Researcher: The target is a 2'-5' RNA ligase family protein from Pseudonocardiales: MAEAVDARLASAAAEQVRRLRADLASVGLPVPESEPSVRFALANAIPKAVREQLTEDLRLLVLPEVWLATLGSALTSEPALVLAAVPDAELLAAHNRVHDALAGRVRGAAARHLPGQWVPHCPLSRELTRTQLGRAMSALGVVKPLRAKVTAVGITDTRTGTFTPLRGP

The starting nanobody, numbered sequentially along its chain, is: QVKLEESGGGLVQAGGSLRLSCAASGSISRILVVGWFRQAPGKEREFVADIEWDGGSTYYADSVKGRFTIYRDNYKNTVYLQMNSLKPEDTAVYYCNAQVRGYGPSYWGQGTQVTVSS

The two are predicted to dock like this:
Amino acid sequence: MAEAVDARLASAAAEQVRRLRADLASVGLPVPESEPSVRFALANAIPKAVREQLTEDLRLLVLPEVWLATLGSALTSEPALVLAAVPDAELLAAHNRVHDALAGRVRGAAARHLPGQWVPHCPLSRELTRTQLGRAMSALGVVKPLRAKVTAVGITDTRTGTFTPLRGP
Amino acid sequence: QVKLEESGGGLVQAGGSLRLSCAASGSISRILVVGWFRQAPGKEREFVADIEWDGGSTYYADSVKGRFTIYRDNYKNTVYLQMNSLKPEDTAVYYCNAQVRGYGPSYWGQGTQVTVSS
């Protein structure tokens, strides 16, 4: 079981993501039930003291916009289909600020979210077979790039789906 | 910078044992945590175990708890992963990782292959 640092997308961008997910669901493909977000970190637990430090660090940070400009998937046998973000300097700086607070203070950190390994993205589907991935690409057609503001950054309990904002509305 | 050098991988029958080594060099005073991760074909790299560089506190993934032991030699800059009661599902490339103090990436070794045959 794990806890994540997630950046929630503004309502306009979140709605566009939900429309893409609905298109996939309409052809029987598995889609996430979670709110559209970009995951910055995933660990076994994020202790209260670490959340407090992260809250303070985030207070001074200018939240980046997320430029969701690429439709993609990981190079695994059953990847999720995602909107990948341009990893510009401000997005990477925000990501590094988050990980400065976490390093050495959390356990079981997921490799794909560590600095140097991170491809920022917003999931459109759950895990797909190769055949399902082909169907997903056909179902979506032409996907417009999406420039998304981040409205909240917080902790998601991945067991329950509960989101606790550290910075947000 | 921190450099990590893994060794000790190989082929072993189910039920067997292997010990992996991760030797750290360079700016080792920056190291906070050393961990082992593994990646099977077609899968994402997953957490196995980690150890705090100072103090030696350990943490294990549920899938390996009770079978694997991570430890550091107090006089060497080397972290070990003792793997006992190996199963075919433990087959993967094993990577060492160092999380460090300060801005910048974490550091990875090049990986060592572990293959467990039935």

Where do they meet?

Modeller: Every structure and binding effect here is predicted rather than measured. The nanobody's CDR2 meets target N44, R107 and G108, while CDR1 rests on target A103 and G104. Its framework covers target A111, L114 and Q117, pairs E44 with target R112, and hydrogen-bonds through G42 to target S77.

Researcher: Is binding better after Q99E and Y103E together, or not?

Modeller: Not. It's predicted to be far worse. In CDR3, Q99 grazes target A103, G104, A109 and L114, and Y103 lies against target N96. The candidate has no reliable pose. Two new negative charges may be costly on this mostly uncharged patch, but neither substitution can be blamed separately.

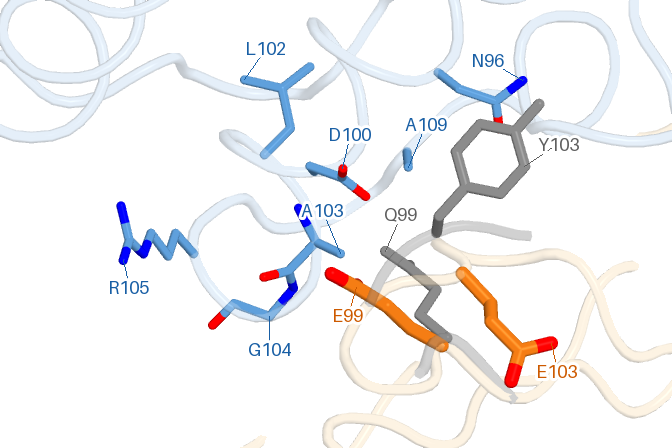
Q99E and Y103E overlaid on the earlier pose near target N96, A103, G104 and A109, with old side chains gray, new ones orange and target residues blue. These views use one predicted model apiece and draw its polar contacts as dashes; the discussion ignores those that don't recur across predictions.

Researcher: What does S106R do to affinity?

Modeller: Reduces it sharply, by prediction. This CDR3 serine only brushes target L114 and P115, and with arginine no convincing complex forms. A long, charged side chain probably fits poorly beside those nonpolar residues.

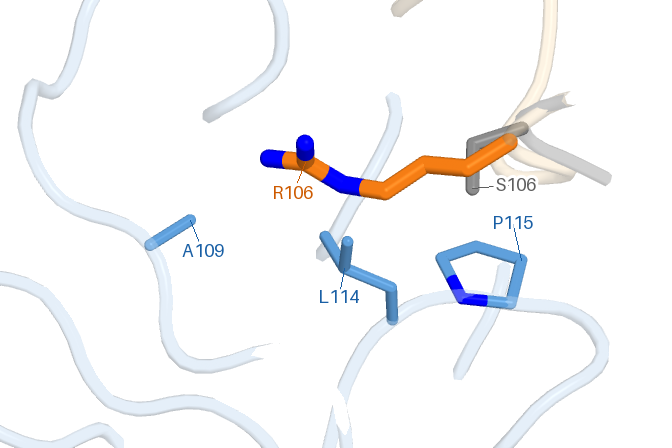
S106R overlaid on the earlier pose beside target A109, L114 and P115.

Researcher: Does the V33I candidate bind less or more avidly than the running best?

Modeller: More avidly, in the model. Valine in CDR1 touches target G104; isoleucine keeps that contact and also reaches target R107. Its extra carbon plausibly fills space beside the arginine. V33I is carried forward.

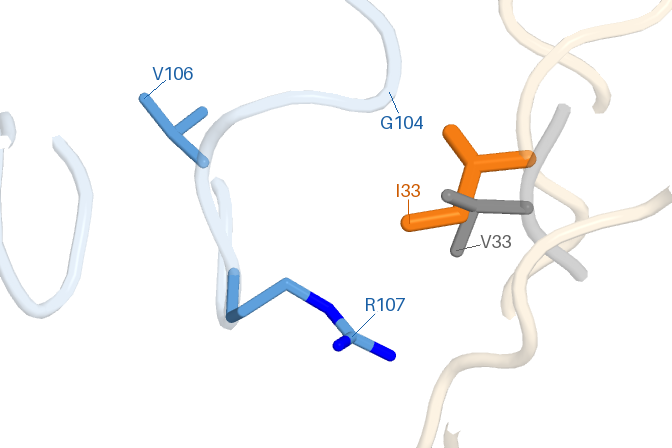
V33I with target G104, V106 and R107.

Researcher: Does combining Y59E with P105W hurt binding?

Modeller: Yes, predicted binding suffers badly. Y59 in CDR2 hydrogen-bonds to target N44 and lies against N44, R107 and G108. Glutamate keeps the hydrogen bond but packs only against R107. In CDR3, tryptophan touches target P115 as proline does. Binder Q99 gains a hydrogen bond to target G104's backbone, but binder L32, I33 and Q99 each lose some packing. The two substitutions' effects can't be separated.

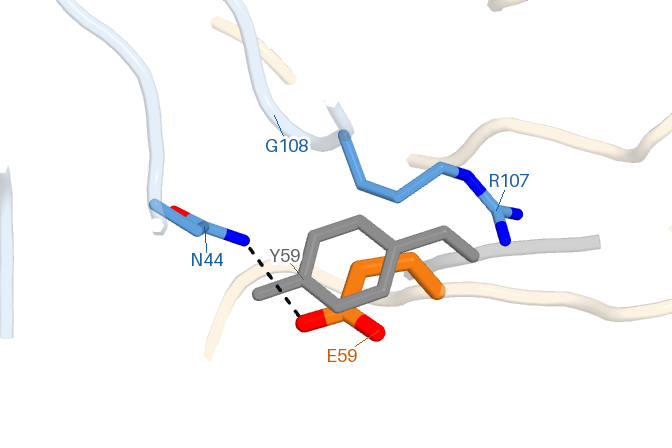
Y59E with target N44, R107 and G108.

Researcher: In what direction, if any, does Y59D alone move binding?

Modeller: Steeply downward, the prediction says. Aspartate also keeps the hydrogen bond to target N44 while giving up packing on N44 and G108. Binder D50 gains a backbone hydrogen bond with target R107, but I33 slips off R107 and Q99 off target L114. I infer that an acid near the arginine cannot replace the ring's broad surface.

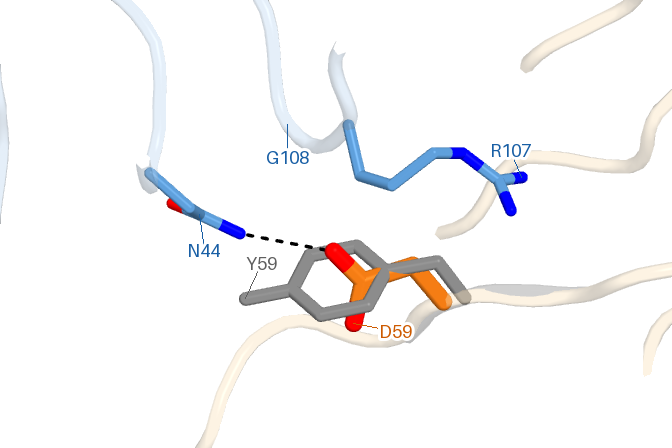
Y59D with target N44, R107 and G108.

Researcher: Determine whether binding rises after D50W.

Modeller: No, computed binding falls a long way. D50 in CDR2 forms a salt bridge with target R107 and a hydrogen bond to target G108's backbone. Tryptophan removes the charge and adds considerable bulk, and the candidate finds no dependable pose.

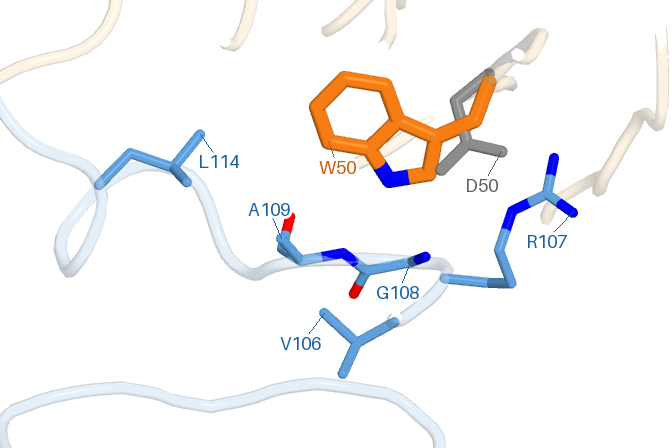
D50W overlaid on the earlier pose near target R107, G108 and L114.

Researcher: Is binding better after D50T?

Modeller: No, it's predicted to be much worse, again without a reliable pose. Threonine is close to aspartate in size and can hydrogen-bond, but cannot form the salt bridge to target R107. That suggests the charge matters, beyond any crowding.

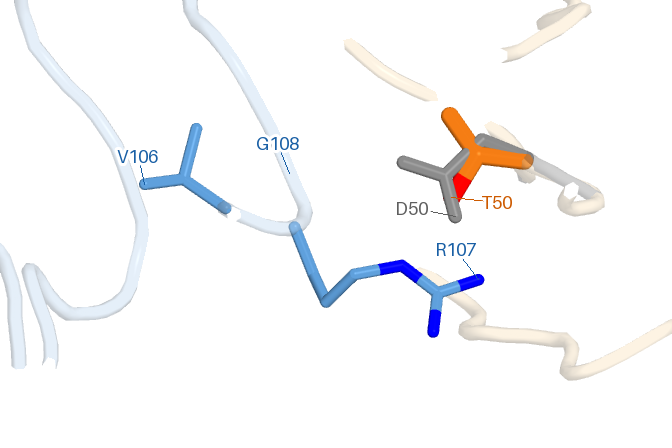
D50T overlaid on the earlier pose near target V106, R107 and G108.

Researcher: What does S106I do to affinity?

Modeller: Greatly reduces it, in the model. In the running best, S106 hydrogen-bonds to target P115's backbone through both its own backbone and its hydroxyl. Isoleucine has no hydroxyl and yields no convincing complex. With both charged and nonpolar replacements faring poorly, this spot seems to prefer something small.

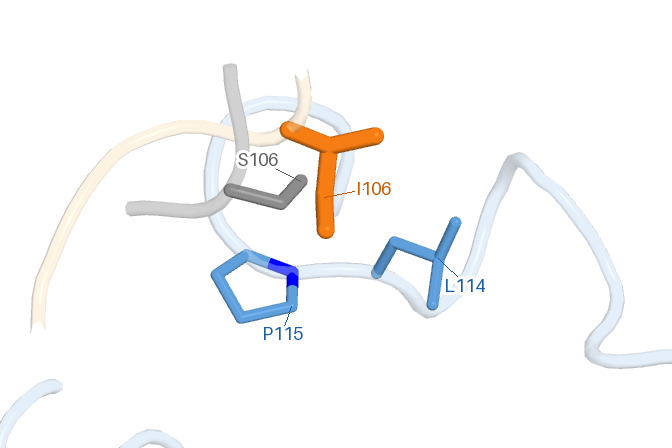
S106I beside target L114 and P115.

Researcher: Does the Y59K candidate bind less or more avidly than the running best?

Modeller: Far less avidly, as predicted, with no trustworthy pose. Lysine removes the ring covering target N44, R107 and G108, and may also be repelled by the arginine.

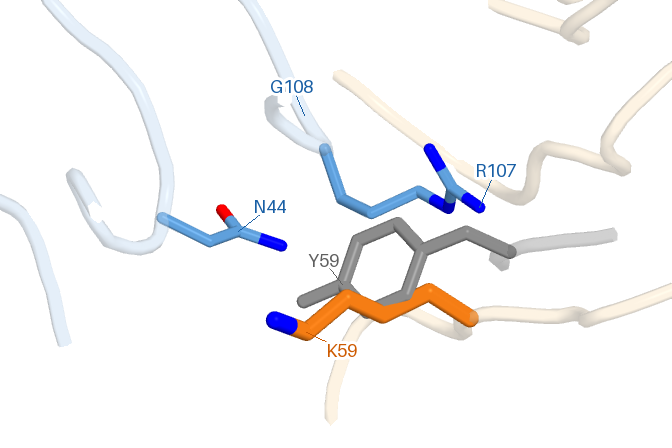
Y59K with target N44, R107 and G108.

Researcher: Does L32M hurt binding?

Modeller: Yes, modelled binding suffers heavily. Leucine in CDR1 rests on target A103, and methionine touches both A103 and G104. However, binder D50 loses its hydrogen bond to target G108, and Q99 its contact with target L114. The longer side chain may shift the whole interface, so a local gain can mislead.

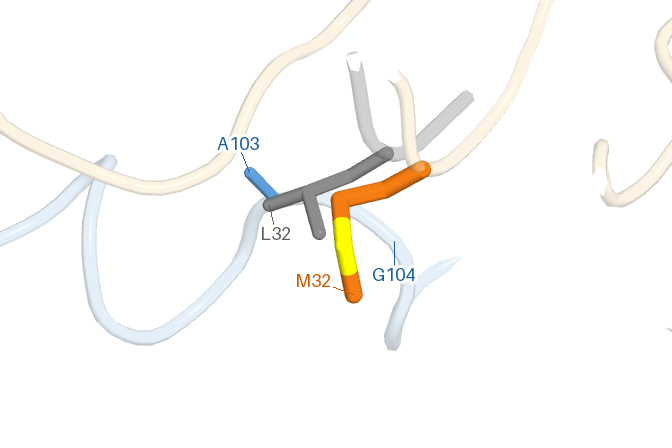
L32M with target A103 and G104.

Researcher: In what direction, if any, does Y59P move binding?

Modeller: Far downward, by prediction, and the pose becomes uncertain. Proline cannot offer tyrosine's flat face to target N44, R107 and G108, and its constrained backbone may distort the binder's strand.

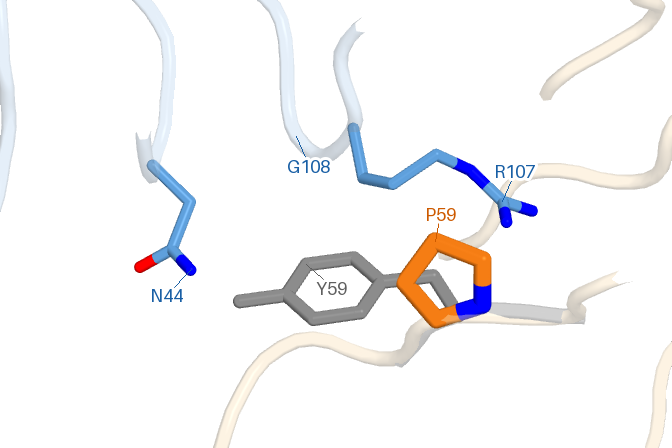
Y59P overlaid on the earlier pose near target N44, R107 and G108.

Researcher: Determine whether binding rises after G104S in the binder.

Modeller: Yes, predicted binding rises. This CDR3 glycine grazes target N96 and P115; serine grazes only N96. Binder Q99 gains a hydrogen bond to target G104's backbone but leaves target L114. Binder Y103 leaves target N96, and S106 loses its backbone-to-backbone bond with target P115. These contacts don't explain the gain, though serine may restrict the loop's flexibility. G104S joins V33I in the running best.

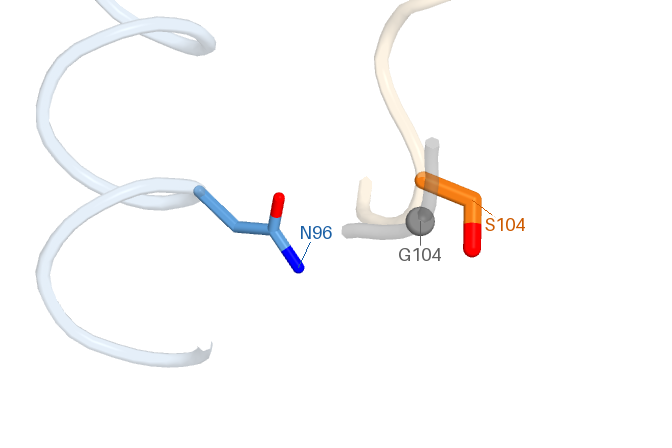
Binder G104S beside target N96.

Researcher: Is binding better after D50Y?

Modeller: It's expected to be far worse, with no dependable pose. Like tryptophan and threonine, tyrosine is uncharged, which again points to the lost salt bridge with target R107.

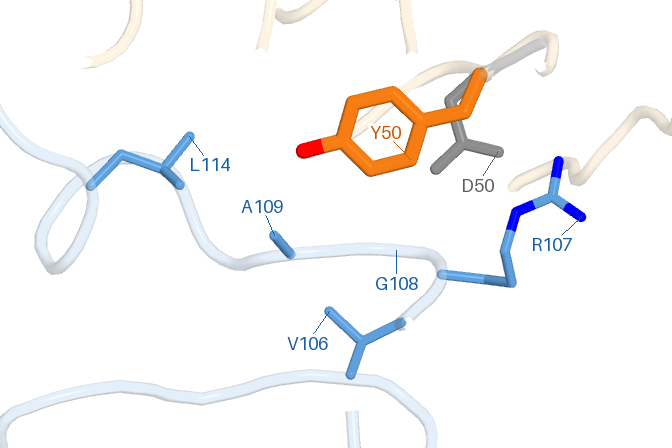
D50Y overlaid on the earlier pose near target R107, G108 and L114.

Researcher: What does I33D do to affinity?

Modeller: Reduces it severely, in the prediction. Isoleucine sits against target G104 and R107, whereas aspartate gives no credible complex. Despite the nearby arginine, this position appears to need nonpolar packing, perhaps because burying a carboxylate means stripping away its water.

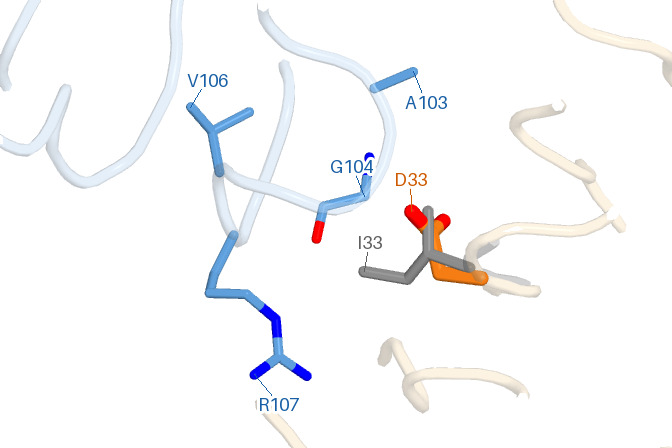
I33D overlaid on the earlier pose near target A103, G104, V106 and R107.

Researcher: Does the L32D candidate bind less or more avidly than the running best?

Modeller: Less avidly, in the model. Leucine now covers target A103 and G104, while aspartate keeps only G104. Binder R101 also comes close to target R105, putting two positive charges together. Both changes could contribute. Given the methionine result, leucine's shape seems to matter as well as its hydrophobicity.

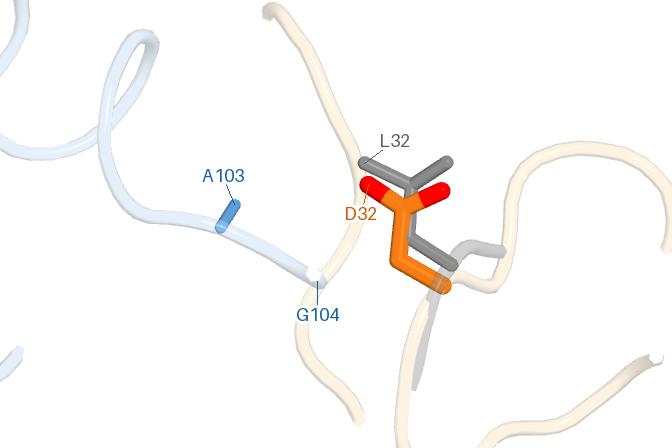
L32D with target A103 and G104.

Researcher: Does combining D54S with Y59F hurt binding?

Modeller: No, it's predicted to help, and both are kept. Position 54 in CDR2 makes no lasting target contact as either residue. Phenylalanine loses the hydrogen bond to target N44 but still packs against N44, R107 and G108. Neither substitution can take the credit alone, but the hydroxyl appears dispensable when the ring remains.

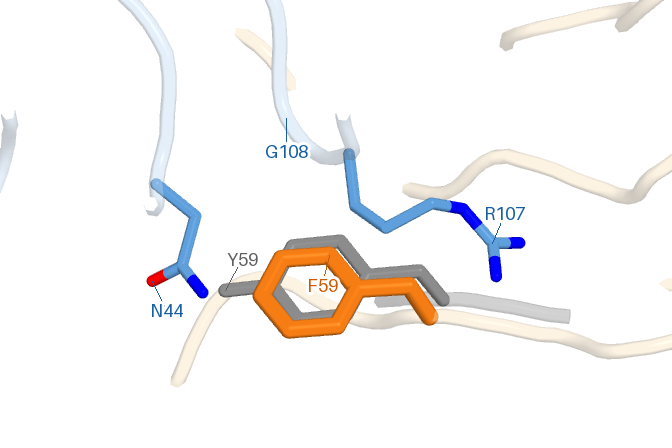
Y59F with target N44, R107 and G108.

Researcher: Which design is best overall?

Modeller: The one carrying V33I, D54S, Y59F and G104S. It is predicted to bind far better than the start, with a confidently modelled interface: QVKLEESGGGLVQAGGSLRLSCAASGSISRILIVGWFRQAPGKEREFVADIEWSGGSTFYADSVKGRFTIYRDNYKNTVYLQMNSLKPEDTAVYYCNAQVRGYSPSYWGQGTQVTVSS

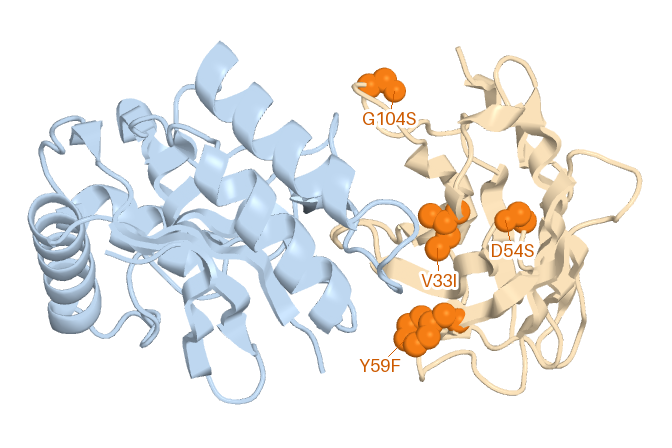
The whole final complex, with the target pale blue, the binder pale orange and side chains that differ from the start as orange spheres.

Researcher: What does this target want from a binder?

Modeller: The predictions favor surrounding target R107 with both charge and packing. Binder D50 and E52 form salt bridges to it, S57 adds hydrogen bonds, and I33 and an aromatic ring at 59 lie against it. They also favor leucine at binder 32, over target A103 and G104, and serines at binder 104 and 106.

The framework supplies further contacts, untested by substitution: F37, R45 and W108 around target A111, F47 on target G108, E44 with target R112, and G42 with target S77.

The predictions argue against removing the charge at binder 50, losing the ring at 59, enlarging 106, putting methionine at 32, or pairing glutamates at 99 and 103. Acids fare poorly at 32, 33 and 59, so a nearby target arginine is not reason enough to trade packing for negative charge.